Side-chain substitutions in a minibinder against a ribonuclease P protein component

The starting design is an 88-residue minibinder that lays two helices against the protein component of ribonuclease P from Bacteroidota.

Target sequence: MRTTFKAYERLKREQHIDTLFRTGKAFSFSPVRFLYIVVPRADAADAPVMAGFSVPKKKFRKSVHRHRITRLLREAWRLHKHRIYTTLPPDKQIHLFIIYNSTEMPDYKTIEDAVVKGIDFLGMRDKE

Starting design: SSEREKRLLKRYKKQFKEQKRAAKRALKEALKESDDDDDDEDDEDVYQEILRDFMRFLRRLVIRDLRRAGIPPSALRGFRRTLRGLMQ

This is the structural model for those sequences.
Amino acid sequence: MRTTFKAYERLKREQHIDTLFRTGKAFSFSPVRFLYIVVPRADAADAPVMAGFSVPKKKFRKSVHRHRITRLLREAWRLHKHRIYTTLPPDKQIHLFIIYNSTEMPDYKTIEDAVVKGIDFLGMRDKE
Amino acid sequence: SSEREKRLLKRYKKQFKEQKRAAKRALKEALKESDDDDDDEDDEDVYQEILRDFMRFLRRLVIRDLRRAGIPPSALRGFRRTLRGLMQ
Repeated sequence: MRTTFKAYERLKREQHIDTLFRTGKAFSFSPVRFLYIVVPRADAADAPVMAGFSVPKKKFRKSVHRHRITRLLREAWRLHKHRIYTTLPPDKQIHLFIIYNSTEMPDYKTIEDAVVKGIDFLGMRDKE
Repeated sequence: SSEREKRLLKRYKKQFKEQKRAAKRALKEALKESDDDDDDEDDEDVYQEILRDFMRFLRRLVIRDLRRAGIPPSALRGFRRTLRGLMQ
């Protein structure tokens, strides 16, 4: 049989590309918004979730404030991302974008609460 | 091998365009559901900024995938510029 693991991997990767780029979903837990795409996990070595962060310049003009908020988002993600790792099926991956959508300077607890809620929400939706 | 590379780049370019459309739809739907922002003009500007940032994030992921697939650095530099043009 000449249809091998390598041929299967190539086919699966190609399907992954086609499927991914047709869907996107968003939700919010104020003051944080989430945009994500669920995709097949093409390589077992890939992380279950690939996360990015945004603090819109329109909401915060000064870069030092945006960098601080980004650090808070990243830290909350780092500390709590494991919660979805245990619930995500091993054949799936999430491309997640985490957006701060408020003009008020947050404290860490506010960021942390919103990020945790978002992670737990993704875990429930990921069941099927 | 060079033909395989060209086909892969063409596929990623097409999918990148389609993903921009999908992200745009998702963001518009999310903005409609969250009416706590009473600035509709600011909402459009913020939406465009978020979309641009998301597409930059996806471009990084695409370039990473192509590098892992063995696409040479010179082709990746050119392709990154192509994707940047699609973000406009």

The binder's first helix runs past target Phe21, Thr23 and Lys25. Its second covers a largely hydrophobic strand surface around target Leu35, Met50 and Phe97 and meets the target loop from Pro56 to Lys59. All structures and binding effects described here are computed, and none is measured. Every substitution is in the binder, and each round is compared with the parent sequence, the best design so far.

Round 1 combines Gln15Leu, Asp53Gln and Arg64Met. Gln15 rests on target Phe21, Asp53 hydrogen-bonds to target Ser54 and lies against Phe97, and Arg64 grazes target Asp46 and Met50. Computed binding goes down sharply. No reliable pose emerges, so the loss cannot be traced to a particular contact.

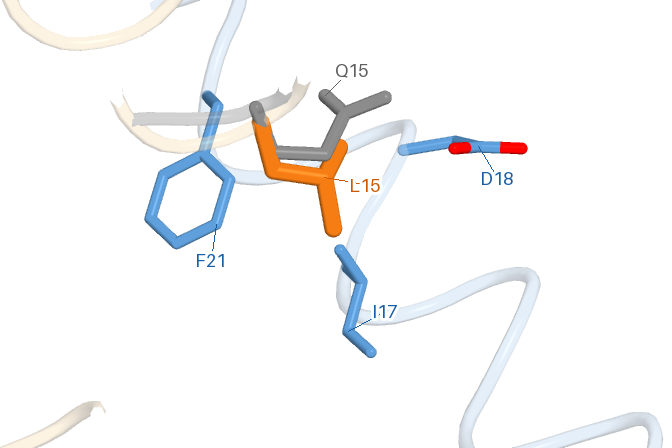
Gln15Leu, overlaid on the parent pose near target Ile17, Asp18 and Phe21, with the old side chain gray, the new one orange and target residues blue. Throughout, dashed lines are the polar contacts of just the one model drawn; the text counts only contacts that most of the models share.

Round 2 makes Gln15Asn, Asp42Glu, Glu49Val and Ile50Leu. Gln15 touches target Phe21, Asp42 pairs with target Lys58, Glu49 hydrogen-bonds to the target backbone at Lys57 and Lys58, and Ile50 contacts target Pro56 and Ile99. Predicted affinity falls steeply, and the complex is too uncertain to read. Valine cannot form glutamate's side-chain hydrogen bonds, which may contribute.

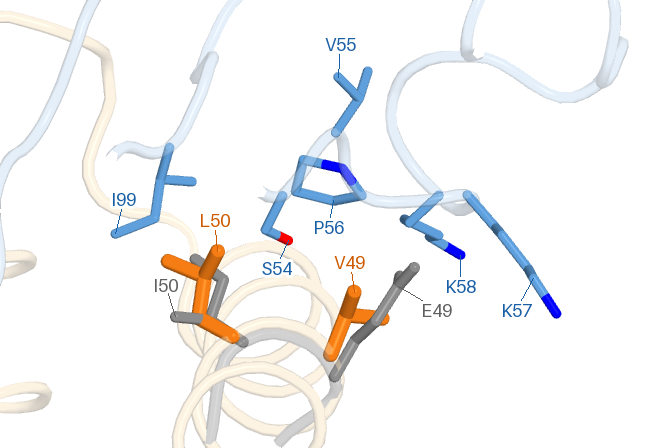
Ile50Leu and Glu49Val, overlaid on the parent pose near target Pro56, Lys57, Lys58 and Ile99.

Round 3 introduces Glu18Gln, Phe54Arg and Leu61Ile. Glu18 brushes target Phe21, Phe54 sits on target Leu35, Ile37 and Phe97, and Leu61 on target Met50 and His95. The variant is far inferior by the score and has no dependable pose. A charged arginine on a hydrophobic patch is a plausible cause, though it is not tested alone.

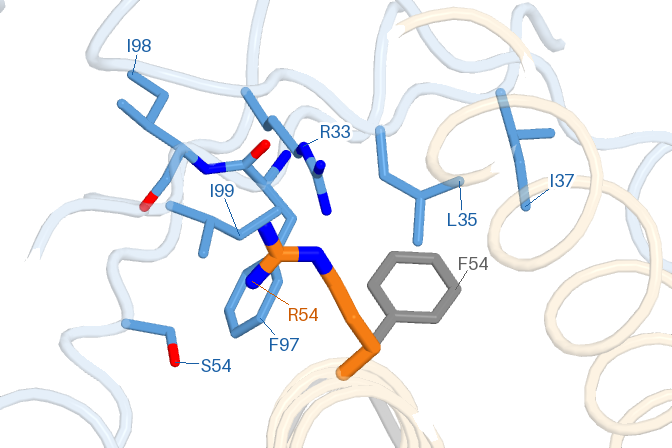
Phe54Arg, overlaid on the parent pose near target Leu35, Ile37 and Phe97.

Round 4 tests Ala30Glu, where the alanine only skims target Ala26. The substitution is predicted to strengthen binding and enters the parent sequence. Glu30 lies against target Ala26, Phe27 and Arg33, hydrogen-bonds to Ser28 and forms a salt bridge with Arg33. The longer, acidic side chain apparently reaches polar partners that a methyl group cannot use.

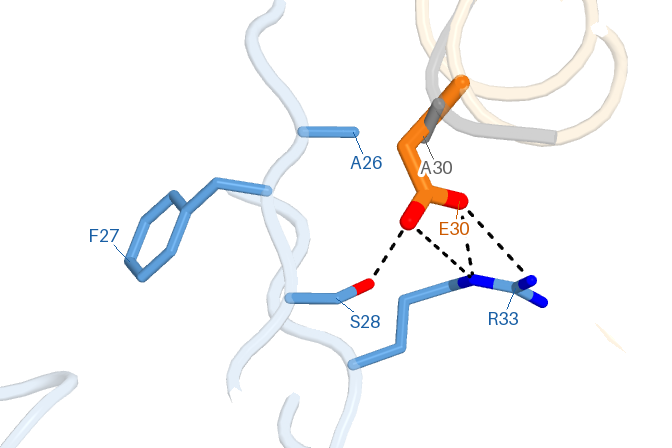
Ala30Glu with target Ala26, Phe27, Ser28 and Arg33.

Round 5 brings together Gln15Arg, Val46Asp and Val62Lys. Gln15 lies on target Phe21, Val46 nestles against target Pro56, Lys58 and Lys59, and Val62 has no consistent partner. The set is expected to reduce affinity greatly. With no trustworthy pose, the effects of the three new charges cannot be separated.

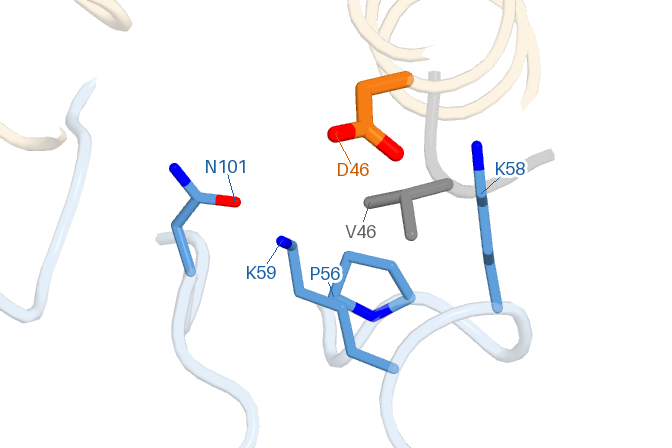
Val46Asp with target Pro56, Lys58 and Lys59.

Round 6 makes Ala22Glu, Glu49Asp and Ile50Val. Ala22 lightly touches target Thr23 and Gly24, while Glu49 and Ile50 hold the target's Pro56 loop. Computed binding goes down by a wide margin. Glu22 only grazes Thr23, Val50 keeps Pro56 and Ile99, and Asp49 bonds to the backbone of Lys57 but no longer Lys58. Binder Ala26 also leaves target Lys25. Shorter side chains may hold the loop less well.

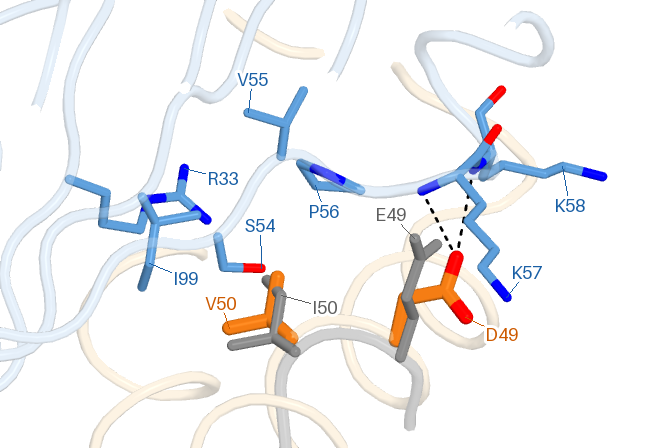
Glu49Asp and Ile50Val with target Pro56, Lys57, Lys58 and Ile99.

Round 7 combines Gln19Lys, Glu49Asn, Ile50Val and Leu58Val. Gln19 contacts target Phe21 and Ile37, Glu49 bonds to the target loop backbone, Ile50 spans target Pro56 and Ile99, and Leu58 meets target Ile37 and His95. Predicted affinity falls markedly. Lys19 keeps both partners, but Asn49 loses the hydrogen bonds, Val50 retains only Ile99, and Val58 has no lasting contact. The three shortened side chains probably loosen the second helix's fit.

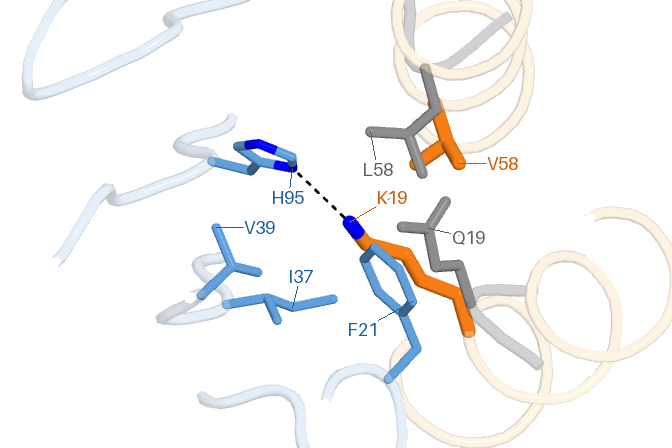
Gln19Lys and Leu58Val with target Phe21, Ile37 and His95.

Round 8 isolates Asp53Val, at the residue that hydrogen-bonds to target Ser54 beside Phe97. It is predicted to weaken binding severely, and no credible pose remains. Valine cannot accept the serine's hydrogen bond and is less suited to a helix, and either could matter.

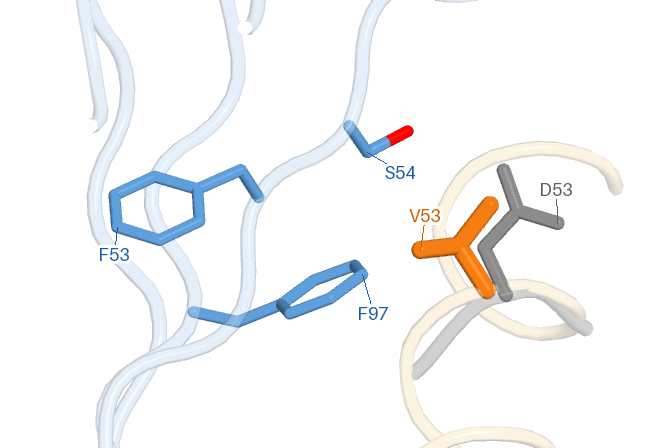
Asp53Val, overlaid on the parent pose near target Phe53, Ser54 and Phe97.

Round 9 tests Ile50Val alone, where isoleucine touches target Pro56 and Ile99. The variant is inferior by the score. Val50 reaches only Ile99, suggesting that isoleucine's extra carbon helps fill the space by the proline. The loss is smaller than in rounds 6 and 7, so the other substitutions there probably added to it.

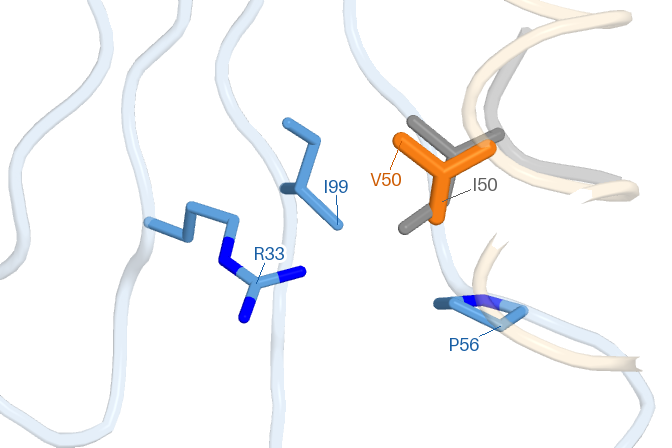
Ile50Val with target Arg33, Pro56 and Ile99.

Round 10 introduces Glu18Trp, Asp45Gln, Glu49Gln and Asp53Leu. Glu18 skims target Phe21, Asp45 pairs with target Lys58, Glu49 bonds to the target loop backbone, and Asp53 to target Ser54. Computed binding goes down heavily, leaving the pose unresolved. Removing four acids opposite a basic target is a likely liability, and leucine cannot bond to Ser54.

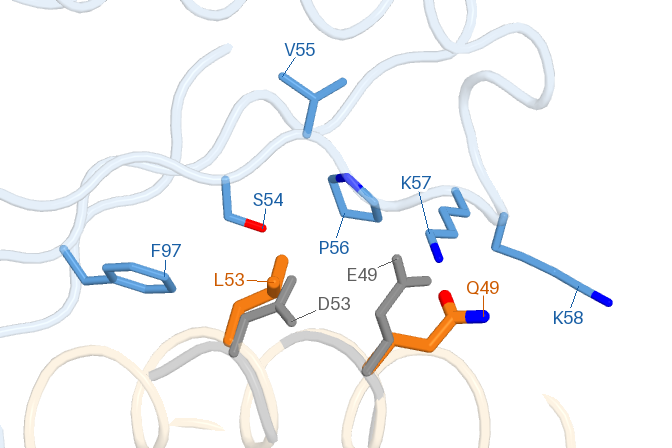
Glu49Gln and Asp53Leu, overlaid on the parent pose near target Ser54, Lys57, Lys58 and Phe97.

Round 11 makes Glu30Tyr, Asp42Glu, Asp53Pro and Arg64Phe. In this parent, Glu30 and Arg64 form salt bridges with target Arg33 and Asp46 respectively, Asp53 bonds to target Ser54, and Asp42 has no stable partner. These are expected to reduce affinity substantially. No firm pose is found, perhaps because both bridges are removed and proline disrupts the second helix.

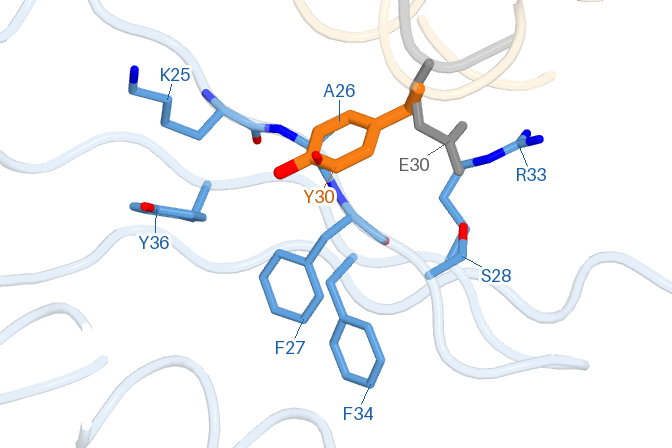
Glu30Tyr, overlaid on the parent pose near target Ala26, Phe27, Ser28 and Arg33.

Round 12 combines Glu18Lys, Phe54Ser and Arg64Tyr. Glu18 brushes target Phe21, Phe54 covers target Leu35 and Phe97, and Arg64 pairs with target Asp46. Predicted affinity falls a long way, and the binder's placement is uncertain. A small, polar serine would leave the hydrophobic patch poorly covered, although the other substitutions may share the blame.

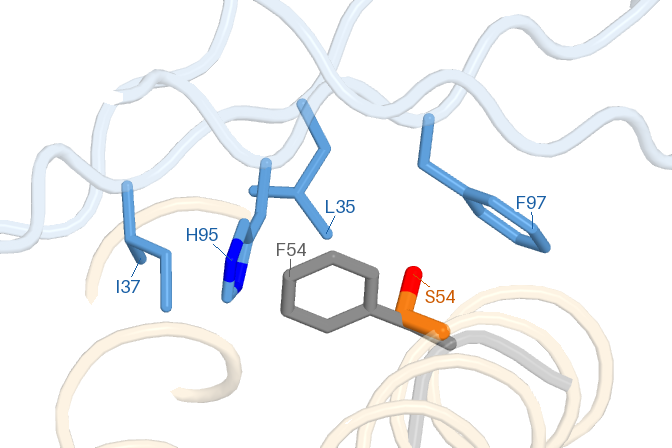
Phe54Ser, overlaid on the parent pose near target Leu35, Ile37 and Phe97.

Round 13 makes Gln15Arg, Ser34Glu, Asp45Glu and Arg68Lys. Gln15 rests on target Phe21, Ser34 now lacks a regular partner, and Asp45 and Arg68 pair with target Lys58 and Asp46 respectively. Computed binding goes up, and all four join the parent sequence. The pose shifts: Arg15 lies on target Val39, Glu34 forms a salt bridge with target Arg33, and Glu45 and Lys68 preserve the existing bridges. Binder Ala22 settles on target Thr23, and binder Arg64 on target Met50. The added charge pair may help, but no substitution can be credited alone. Gln15Arg was also in round 5, so its companions or the different parent presumably explain that loss.

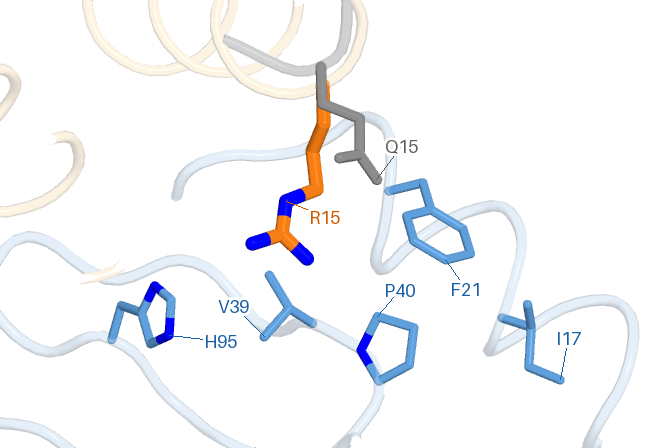
Gln15Arg with target Phe21, Val39 and Pro40.

Round 14 introduces Glu30Gln, Phe54Tyr, Phe57Tyr and Lys68Arg. Glu30 pairs with target Arg33 and Lys68 with target Asp46. Phe54 covers target Leu35, Ile37 and Phe97, while Phe57 lies across target Met50 to Gly52 and His95 to Phe97. The result is much inferior by the score. Gln30 keeps hydrogen bonds but no salt bridge, Tyr54 loses Ile37, and Tyr57 loses His95 while bonding to the backbone of Met50 and Leu96. Arg68 bridges to target Asp43 and Asp46 but approaches the like-charged Arg13. Binder Leu58 and Arg64 lose packing too, so the new hydrogen bonds may come at the cost of hydrophobic fit.

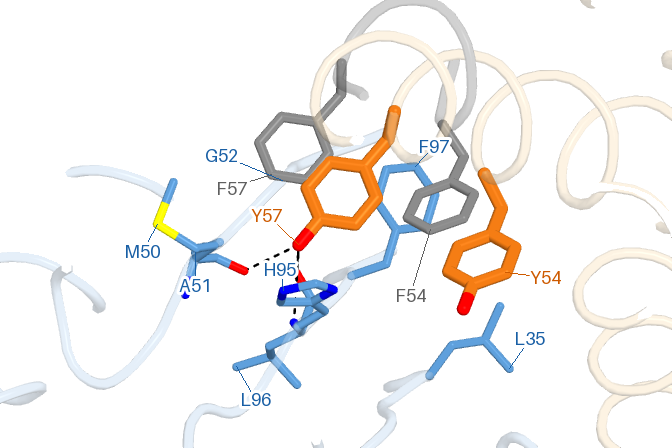
Phe57Tyr and Phe54Tyr with target Leu35, Met50, His95, Leu96 and Phe97.

Round 15 makes Glu5Asp, Arg11Leu and Leu31Met. Glu5 and Arg11 have no persistent target contact, and Leu31 grazes target Arg33. The set is expected to enhance affinity and is carried into the parent sequence. Asp5 still has no partner, binder Leu11 brushes target Leu11 and Gln15, and Met31 rests against Arg33. The added nonpolar contact, or one less positive charge near a basic target, could account for the gain.

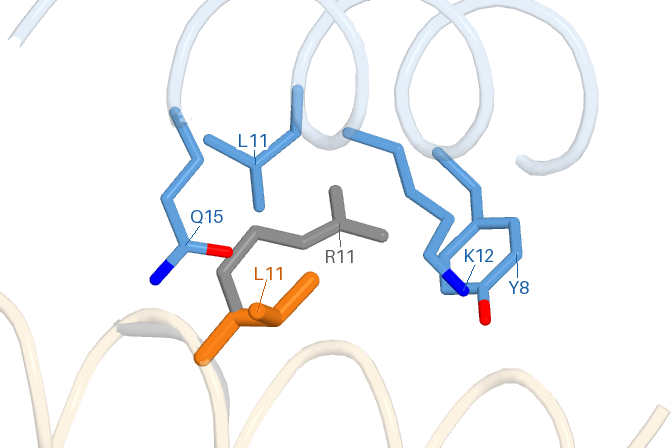
Arg11Leu near target Tyr8, Leu11 and Gln15, with the previous binder overlaid on the new pose.

Round 16 combines Arg15Lys, Gln19Met and Phe54Thr. Arg15 touches target Val39, Gln19 touches target Ile37, and Phe54 covers target Leu35, Ile37 and Phe97. Predicted affinity falls sharply. Lys15 trades Val39 for a salt bridge with target Asp18, Met19 keeps Ile37, and Thr54 loses it. Every variant lacking Phe54 has scored poorly, which suggests that the patch favors this ring, though none isolates the position.

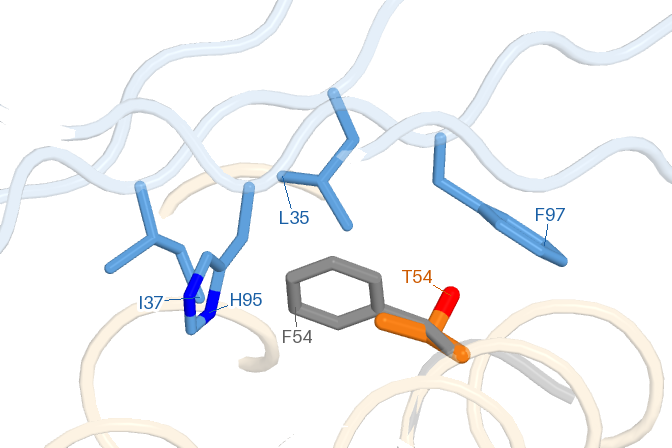
Phe54Thr with target Leu35, Ile37 and Phe97.

Round 17 makes Ala26Asn, Arg64Asn and Asp65Tyr. Binder Ala26 fits against target Gly24 and Lys25, Arg64 pairs with target Asp46 and touches Met50, and Asp65 sits near the like-charged Asp46. Together they are predicted to weaken binding greatly, and no convincing pose results. Crowding at position 26 or the lost salt bridge may outweigh any relief of repulsion.

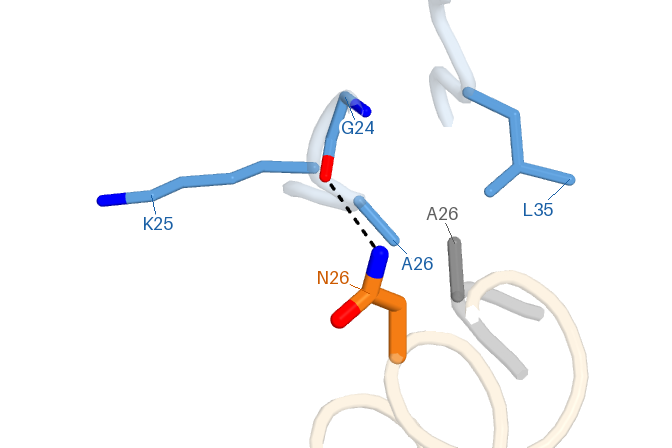
Ala26Asn with target Gly24, Lys25 and Ala26.

Round 18 tests Val62Lys alone, at a position without a steady target partner. Computed binding goes down steeply. Lys62 finds no partner either, yet the pose shifts: binder Arg15 leaves target Val39, Glu30 loses its salt bridge with target Arg33, and Met31 its packing there. Direct contacts at position 62 do not explain this. Lysine may disturb the binder's own packing, which could also have contributed in round 5.

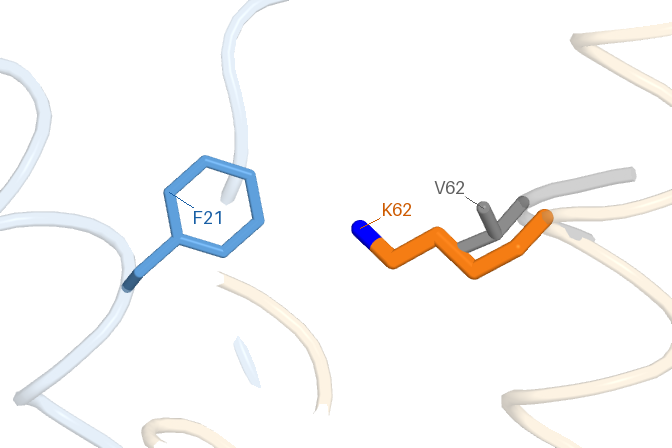
Val62Lys with target Phe21.

Round 19 isolates Glu49Gln, where glutamate lies against target Pro56 and Lys57 and bonds to the Lys57 backbone. The substitution is expected to reduce affinity. Gln49 keeps all these contacts, so the likely cost is the loss of negative charge beside a lysine-rich loop.

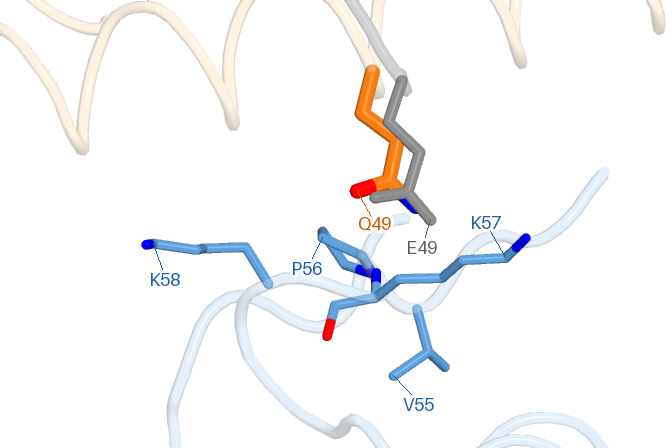
Glu49Gln with target Pro56, Lys57 and Lys58.

The best design overall is the one from round 15, carrying Glu5Asp, Arg11Leu, Gln15Arg, Ala30Glu, Leu31Met, Ser34Glu, Asp45Glu and Arg68Lys. It is far superior to the start by the score, and its interface is predicted with confidence.

Final design: SSERDKRLLKLYKKRFKEQKRAAKRALKEEMKEEDDDDDDEDDEEVYQEILRDFMRFLRRLVIRDLRKAGIPPSALRGFRRTLRGLMQ

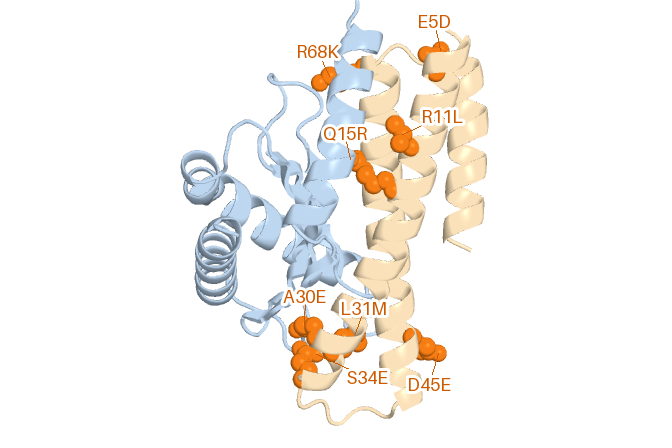
The whole final complex, with the target pale blue, the binder pale orange and side chains that differ from the start shown as orange spheres.

Against this target, the predictions favor a hydrophobic center flanked by matched charges. Binder Phe54, Phe57, Leu58 and Leu61 cover target Leu35, Ile37, Met50, His95 and Phe97, although substitutions here were tested only in combination. Binder Val46 and Ile50 rest on target Pro56, and isoleucine at 50 is preferred to valine. Single substitutions support three acidic binder positions: Glu30 by target Ser28 and Arg33, Glu49 by the lysine-rich loop, and Asp53 by target Ser54. In the final model, binder Glu34 also pairs with target Arg33, Asp42 and Glu45 with target Lys58, and the basic Arg64 and Lys68 with target Asp46. The predictions disfavor shrinking the central side chains or making them polar, removing the acids at 49 and 53, and placing lysine at 62, even though that position makes no steady contact with the target.